Minibinder variants against large ribosomal subunit protein uL29

The target was large ribosomal subunit protein uL29 from unclassified Elusimicrobiota.

Target sequence: MQFKGQDRAAVRQLPEKELQAQLKETEEKLFKLKFSNSITPLKNGHEIAHLRKHRARLLTWIRQKNIKGAARA

Starting binder: HFTLRQLVMGLRRVLLRAKREGDEDLIQMTANMYRDLINLAEAAMAEGAKEFTLSPEQLEALMTADAKSKEPNELSPDELRRRAEAVLAAYESQ

This is the structural model for those sequences.
């Protein structure tokens, strides 16, 4: 994988608005892969697992920015 | 190409999994797909089609559009699923 989704430190630093955009993109990719896999058995289980973890990280980082935004010191 | 049966049953599997995981966005995207699939398949039947299929390119375009669509669905995801299954049954009874 090139730069996309691999540079966690850089993605974590993004503002909440951009984290939300990446979350939406990740969810769209997950939908496409999960549905495609449900129709035709594909070798994309590894990719689905990767995107699930990425989505979970994005959700956590967004939550953390909301907390830090409220108590930013 | 993908048959209506493949599409409806595939969406059912995704919907059930998304509900189990509490993935509201995936539930919404799946519901959007059901709505559009119902509309397309019913229109085709009204024009005399004996079967309904989508090419891989057509399916990709539909997935892209419905993953991004914010249009509210009048029917719940479960109602959309049931209606899609009824459309499938109508095709299979021809």
């Amino acid at each position: 994988m090139q730069f996309k989704g691999q540079d966690r430190a850089a993605v974590r630093q993004l503002p909440e608005k951009e984290l939300q955009a990446q979350l939406k993109e990740t969810e769209e990719k997950l939908f496409k892969l999960k549905f495609s896999n449900s129709i035709t058995p594909l070798k994309n289980g590894h990719e689905i697992a990767h995107l699930r973890k990425h989505r979970a990280r994005l959700l956590t980082w967004i939550r953390q920015k909301n907390i830090k935004g409220a108590a930013r010191a | 190409h993908f048959t209506l049966r493949q599409l409806v049953m595939g969406l059912r599997r995704v919907l059930l999994r998304a509900k189990r995981e509490g993935d509201e966005d995936l539930i919404q995207m799946t519901a959007n797909m059901y709505r559009d699939l119902i509309n397309l398949a019913e229109a085709a039947m009204a024009e005399g089609a004996k079967e309904f299929t989508l090419s891989p390119e057509q399916l990709e375009a539909l997935m892209t559009a419905d993953a991004k669509s914010k249009e509210p669905n009048e029917l719940s995801p479960d109602e959309l699923r049931r209606r899609a299954e009824a459309v499938l049954a109508a095709y299979e009874s021809q």

None of these binders was made or assayed, and all structures and binding effects are predictions.

1. The first step was L7M, in helix 1 of the binder, where the leucine only grazed target F35 and I39. The predicted effect was strongly negative, and the starting design remained the incumbent. The variant could not be placed reliably on the target. Such light contacts did not explain so large a loss, although the leucine may have supported the binder's own packing.

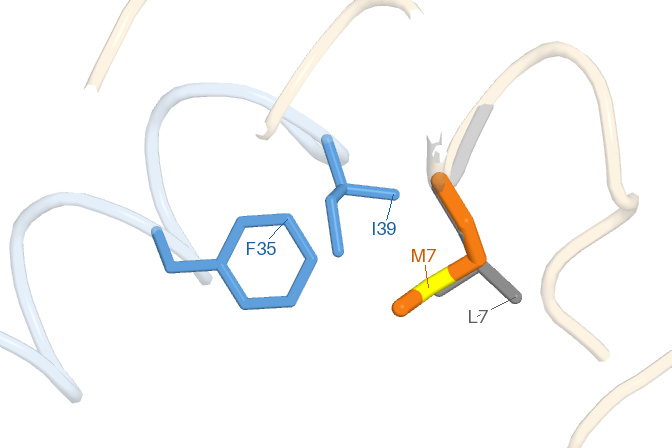
L7M laid onto the earlier design's pose near target F35 and I39, with the old side chain in gray, the new one in orange and target residues in blue. Dashes in these pictures mark polar contacts in a single prediction; a bond that most other predictions lack is treated as absent in the text.

2. R13I replaced a helix 1 arginine that donated a hydrogen bond to the backbone of target S38. The variant outperformed the incumbent in silico and took its place. The isoleucine rested against S38, exchanging the hydrogen bond for a packing contact. A compact side chain may have suited the site in this background, since it has less flexibility to lose on binding.

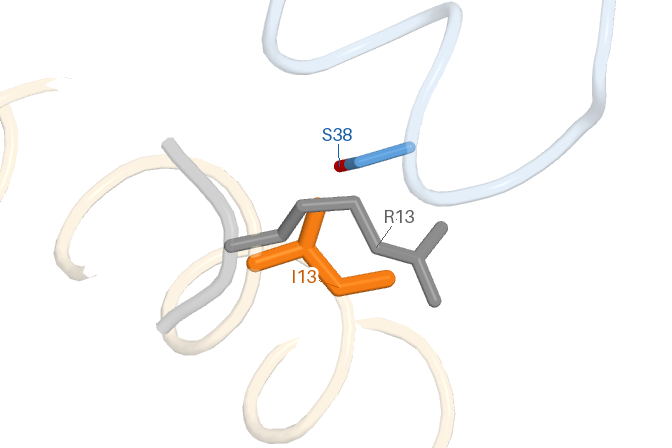
R13I beside target S38.

3. In helix 3, K68L changed a lysine that lay against target E28. The predicted effect was negative, so the mutation was dropped. The leucine kept the E28 contact and also reached target K24. Extra packing probably did not compensate for putting a hydrophobic group between charged side chains.

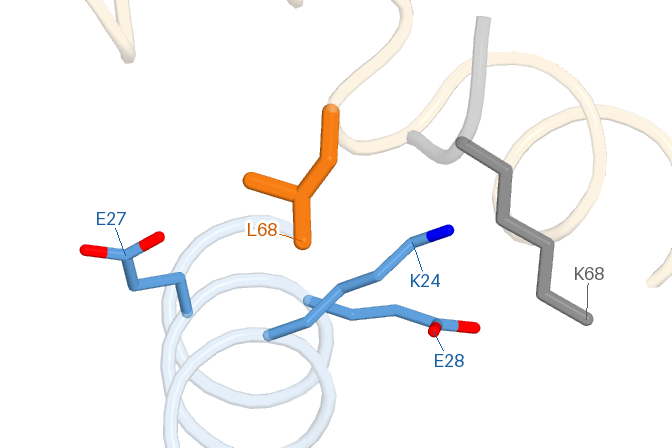
K68L with target K24, E27 and E28.

4. M33Q altered a helix 2 methionine that sat against target F31 and F35. This variant underperformed the incumbent by a wide margin in silico and was set aside. No dependable bound arrangement emerged for it. Glutamine is close to methionine in length, so the likely cause was its polar amide, which is costly to bury against phenylalanine rings without a hydrogen-bonding partner.

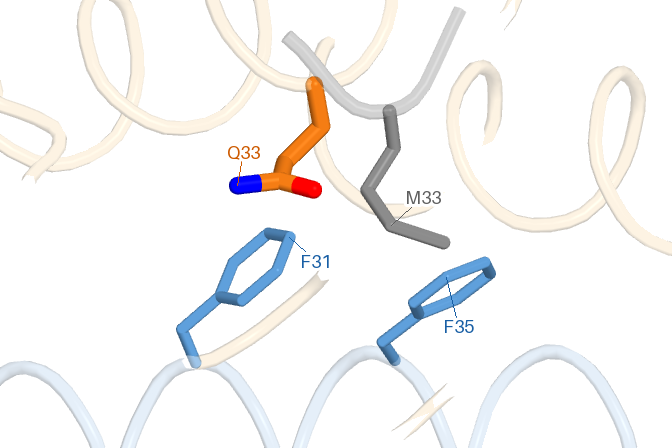
M33Q with target F31 and F35.

5. K68Q put a neutral amide in place of the helix 3 lysine that leaned on target E28. The prediction was essentially unchanged, and the incumbent stayed. The glutamine made only glancing contact with E28. This suggested that neither the positive charge nor close packing at binder position 68 contributed much.

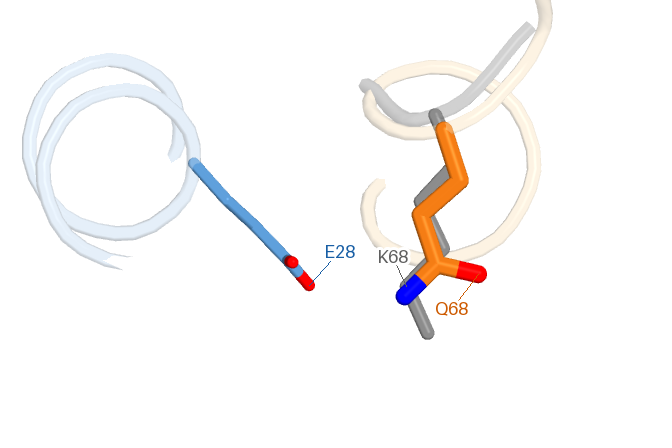
K68Q next to target E28.

6. With K68Y, the same lysine beside target E28 became an aromatic residue. In silico the variant underperformed, and lysine was retained. The tyrosine lay against target E28 and F31, while binder A67 lost its contact with E28. The bulky ring may have displaced its neighbour, and, like leucine, it brought a largely nonpolar group to a charged part of the surface.

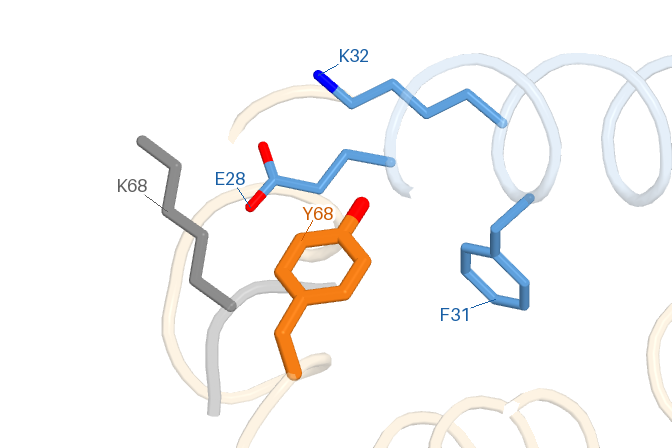
K68Y with target E28, F31 and K32.

7. K70E reversed the charge of a binder loop lysine that just brushed target K24. The predicted effect was neutral, and the mutation was not carried forward. The glutamate did form a salt bridge with K24. Ion pairs on loops often yield little, because water competes for both charges and the side chains must give up motion, and that may have applied here.

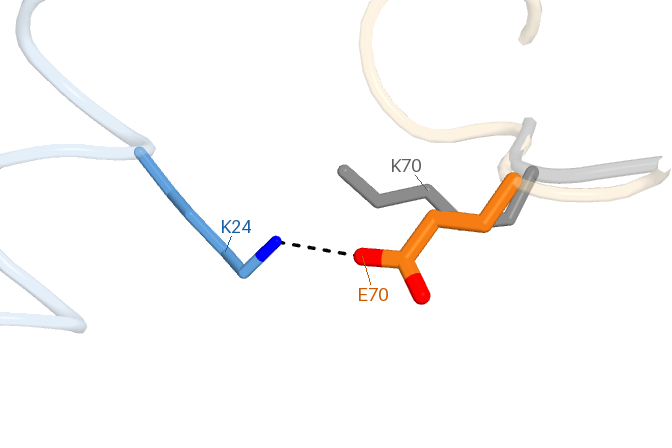
K70E near target K24.

8. L26M exchanged a helix 2 leucine that contacted target F31. The predicted effect was positive, and the design with R13I+L26M became the incumbent. The methionine kept F31 and extended to target L30 and K34, while binder E21 regained a salt bridge with K34 that had been present in the starting model. The longer, unbranched side chain probably followed the target helix more closely, covering nonpolar surface that included the lysine's aliphatic stem.

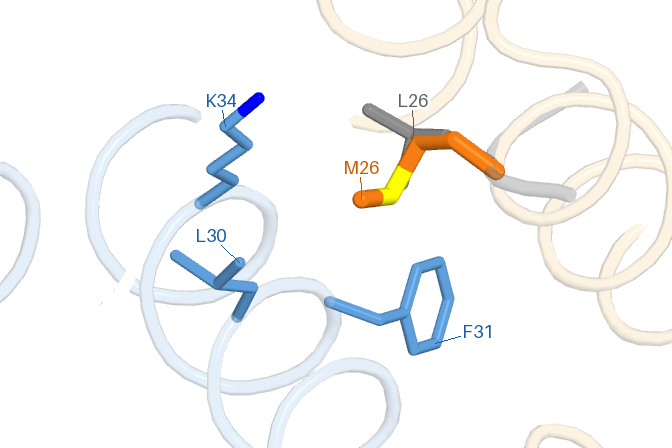
L26M with target L30, F31 and K34.

9. L11M made the same substitution in helix 1, at a leucine resting on target F35. The variant underperformed severely in silico and was discarded. The methionine still touched F35, but binder D25 and M29 both lost contact with target E27, and binder A67 came against target F31. These distant changes suggested that the shape of residue 11 influenced how the whole binder was seated.

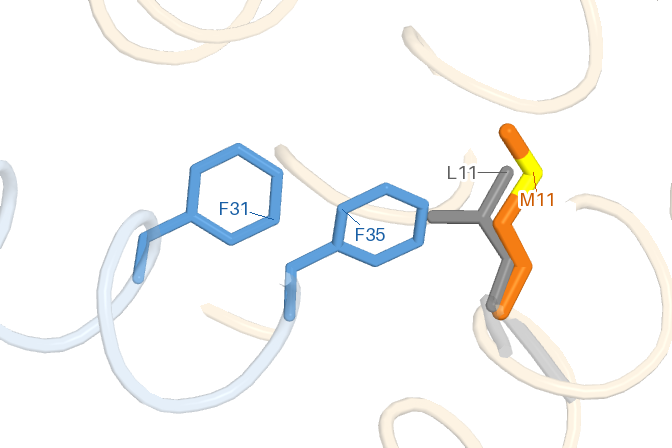
L11M with target F31 and F35.

10. L11K introduced a charge at the leucine that met target F35. The predicted effect was large and negative, leaving the incumbent in place. The modelled complex was too uncertain for contacts to be assigned. Burying a charge against an aromatic patch was probably costly, and together with the methionine result this pointed to a need for leucine's shape as well as its hydrophobicity.

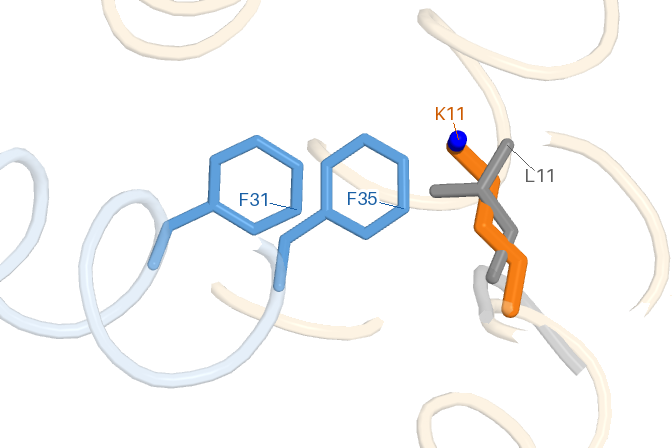
L11K laid onto the earlier design's pose, with target F31 and F35.

11. K68H placed an imidazole where the helix 3 lysine touched target E28. The variant came out level with the incumbent in silico and was not adopted. The histidine lay against E28 and hydrogen-bonded to it, and binder T64 also gained a hydrogen bond to E28. These bonds may simply have replaced ones to water, consistent with a position that tolerated these polar residues without profiting from them.

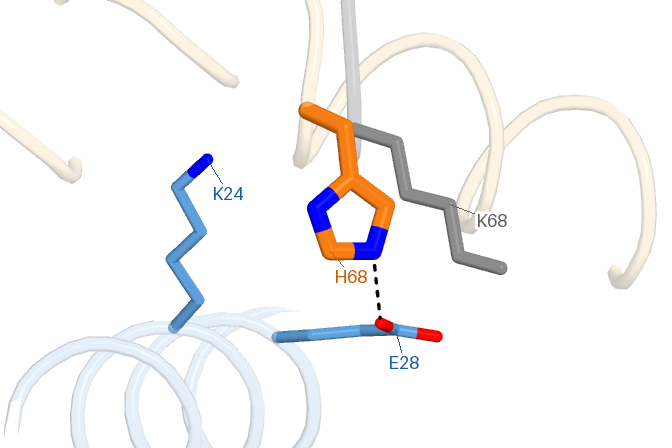
K68H with target K24 and E28.

12. D25V removed a helix 2 aspartate that pressed against target E27, with their negative charges close together. It outperformed the incumbent in silico, and R13I+L26M+D25V was carried forward. The valine preserved the contact with E27, and binder M26 now reached E27 as well. Relief of charge repulsion was the likeliest reason, with the small nonpolar side chain able to sit along the glutamate's methylene groups.

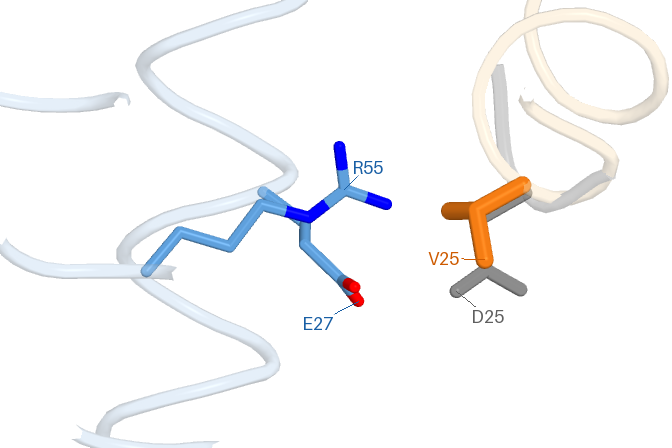
D25V with target E27 and R55.

13. L7D substituted an acid for the helix 1 leucine that lightly touched target F35 and I39. A sharply negative predicted effect ruled it out. The variant had no trustworthy position on the target. Because hydrophobic methionine had also fared badly here, charge was unlikely to be the whole explanation, and a structural role for leucine seemed plausible.

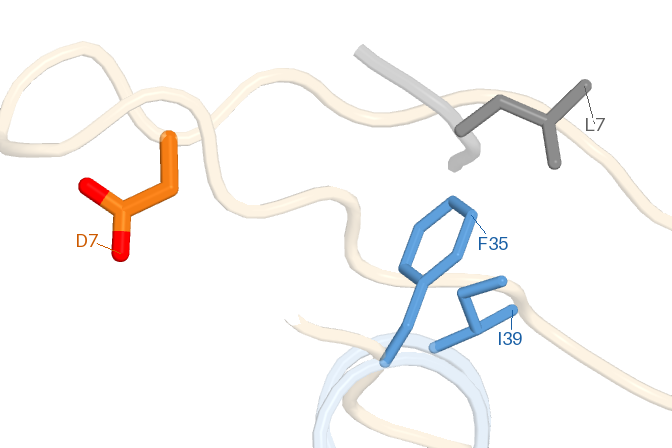
L7D laid onto the earlier design's pose, with target F35 and I39.

14. K68Q was applied to the current incumbent, in which the lysine had no consistent contact with the target. The computed result hardly moved, and lysine stayed. The glutamine merely skimmed target K24. As in step 5, exchanging one polar residue for another at this apparently peripheral site seemed to matter little.

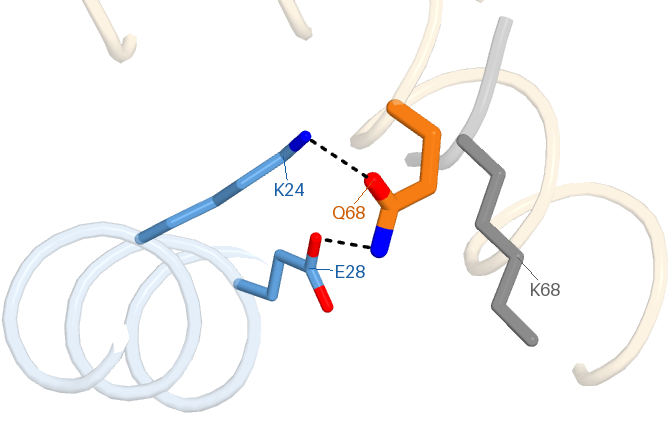
K68Q with target K24 and E28.

15. I13R restored the original arginine in helix 1, where the isoleucine lay against target S38. No appreciable effect was predicted, so the incumbent kept isoleucine. The arginine re-formed its hydrogen bond to the S38 backbone. The contacts did not explain why the advantage seen in step 2 was absent, though it may have depended on the background, which now included L26M+D25V.

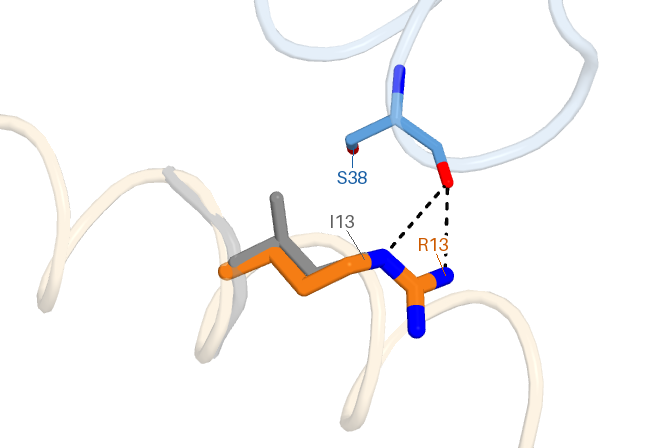
I13R beside target S38.

16. M33I put a branched hydrophobic residue at the helix 2 methionine spanning target F31 and F35. In silico it roughly matched the incumbent, which was retained. The isoleucine held on to F31 but no longer reached F35. Set beside M33Q, this suggested that nonpolar character at position 33 mattered more than contact with both rings.

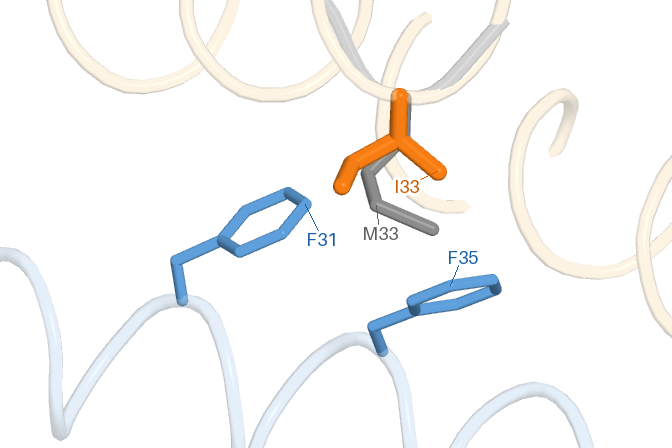
M33I with target F31 and F35.

17. E60P replaced a helix 3 glutamate that lay along target K32 and formed a salt bridge with it. The predicted effect was negligible, and glutamate was kept. The proline had no persistent target contact, binder T64 switched its hydrogen bond from target K32 to E28, and binder A67 lost its contact with E28. Meanwhile, the backbone of binder A65 gained a hydrogen bond to target E28, and binder L7 settled against target F35. These new contacts may have offset the lost ones.

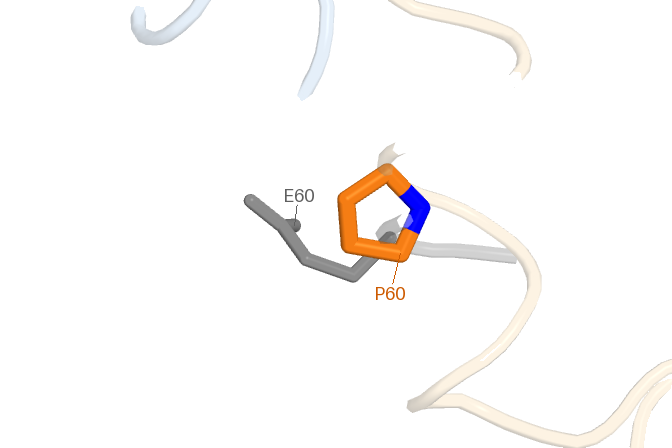
E60P, with the old binder laid onto the new pose and no target residue near enough to be drawn.

The best design overall was the incumbent from step 12, carrying R13I+L26M+D25V. It far outperformed the starting binder in silico, and its interface was predicted with confidence.

Final binder: HFTLRQLVMGLRIVLLRAKREGDEVMIQMTANMYRDLINLAEAAMAEGAKEFTLSPEQLEALMTADAKSKEPNELSPDELRRRAEAVLAAYESQ

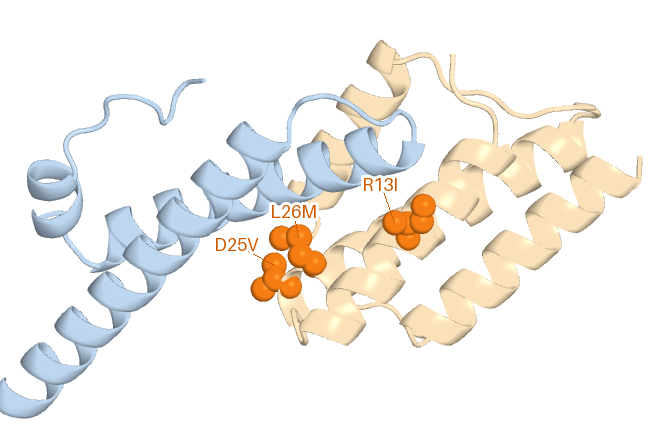
The whole final complex, with the target in pale blue, the binder in pale orange and the side chains that differ from the start as orange spheres.

The predictions favored a binder that covered target F31 and F35 with hydrophobic side chains, supplied in the final model by binder L11, V14, M26, M29, M33 and M63. Binder positions 7 and 11 were best left as leucine, since even methionine was strongly disfavored. Position 33 accepted methionine or isoleucine but not glutamine, and position 26 did better with methionine than with leucine. Opposite target E27, a neutral valine at binder position 25 was preferred to an acid. Further along the target, binder F2 lay against I39, while the backbone of binder G10 and the side chain of binder I13 met S38. Isoleucine's edge over arginine there appeared only in the starting background.

The polar contacts that were varied counted for less. The final model had salt bridges from binder E21 to target K34 and R52, from binder D23 to target R55, and from binder E60 to target K32. Binder E21 and D23 were never mutated, but removing the E60 bridge or adding one at position 70 made little predicted difference. Binder position 68 tolerated lysine, glutamine or histidine, whereas leucine and tyrosine were disfavored. Overall, the predictions favored keeping polar groups out of the aromatic patch, preserving the helix 1 leucines at 7 and 11, and avoiding a negative charge against target E27.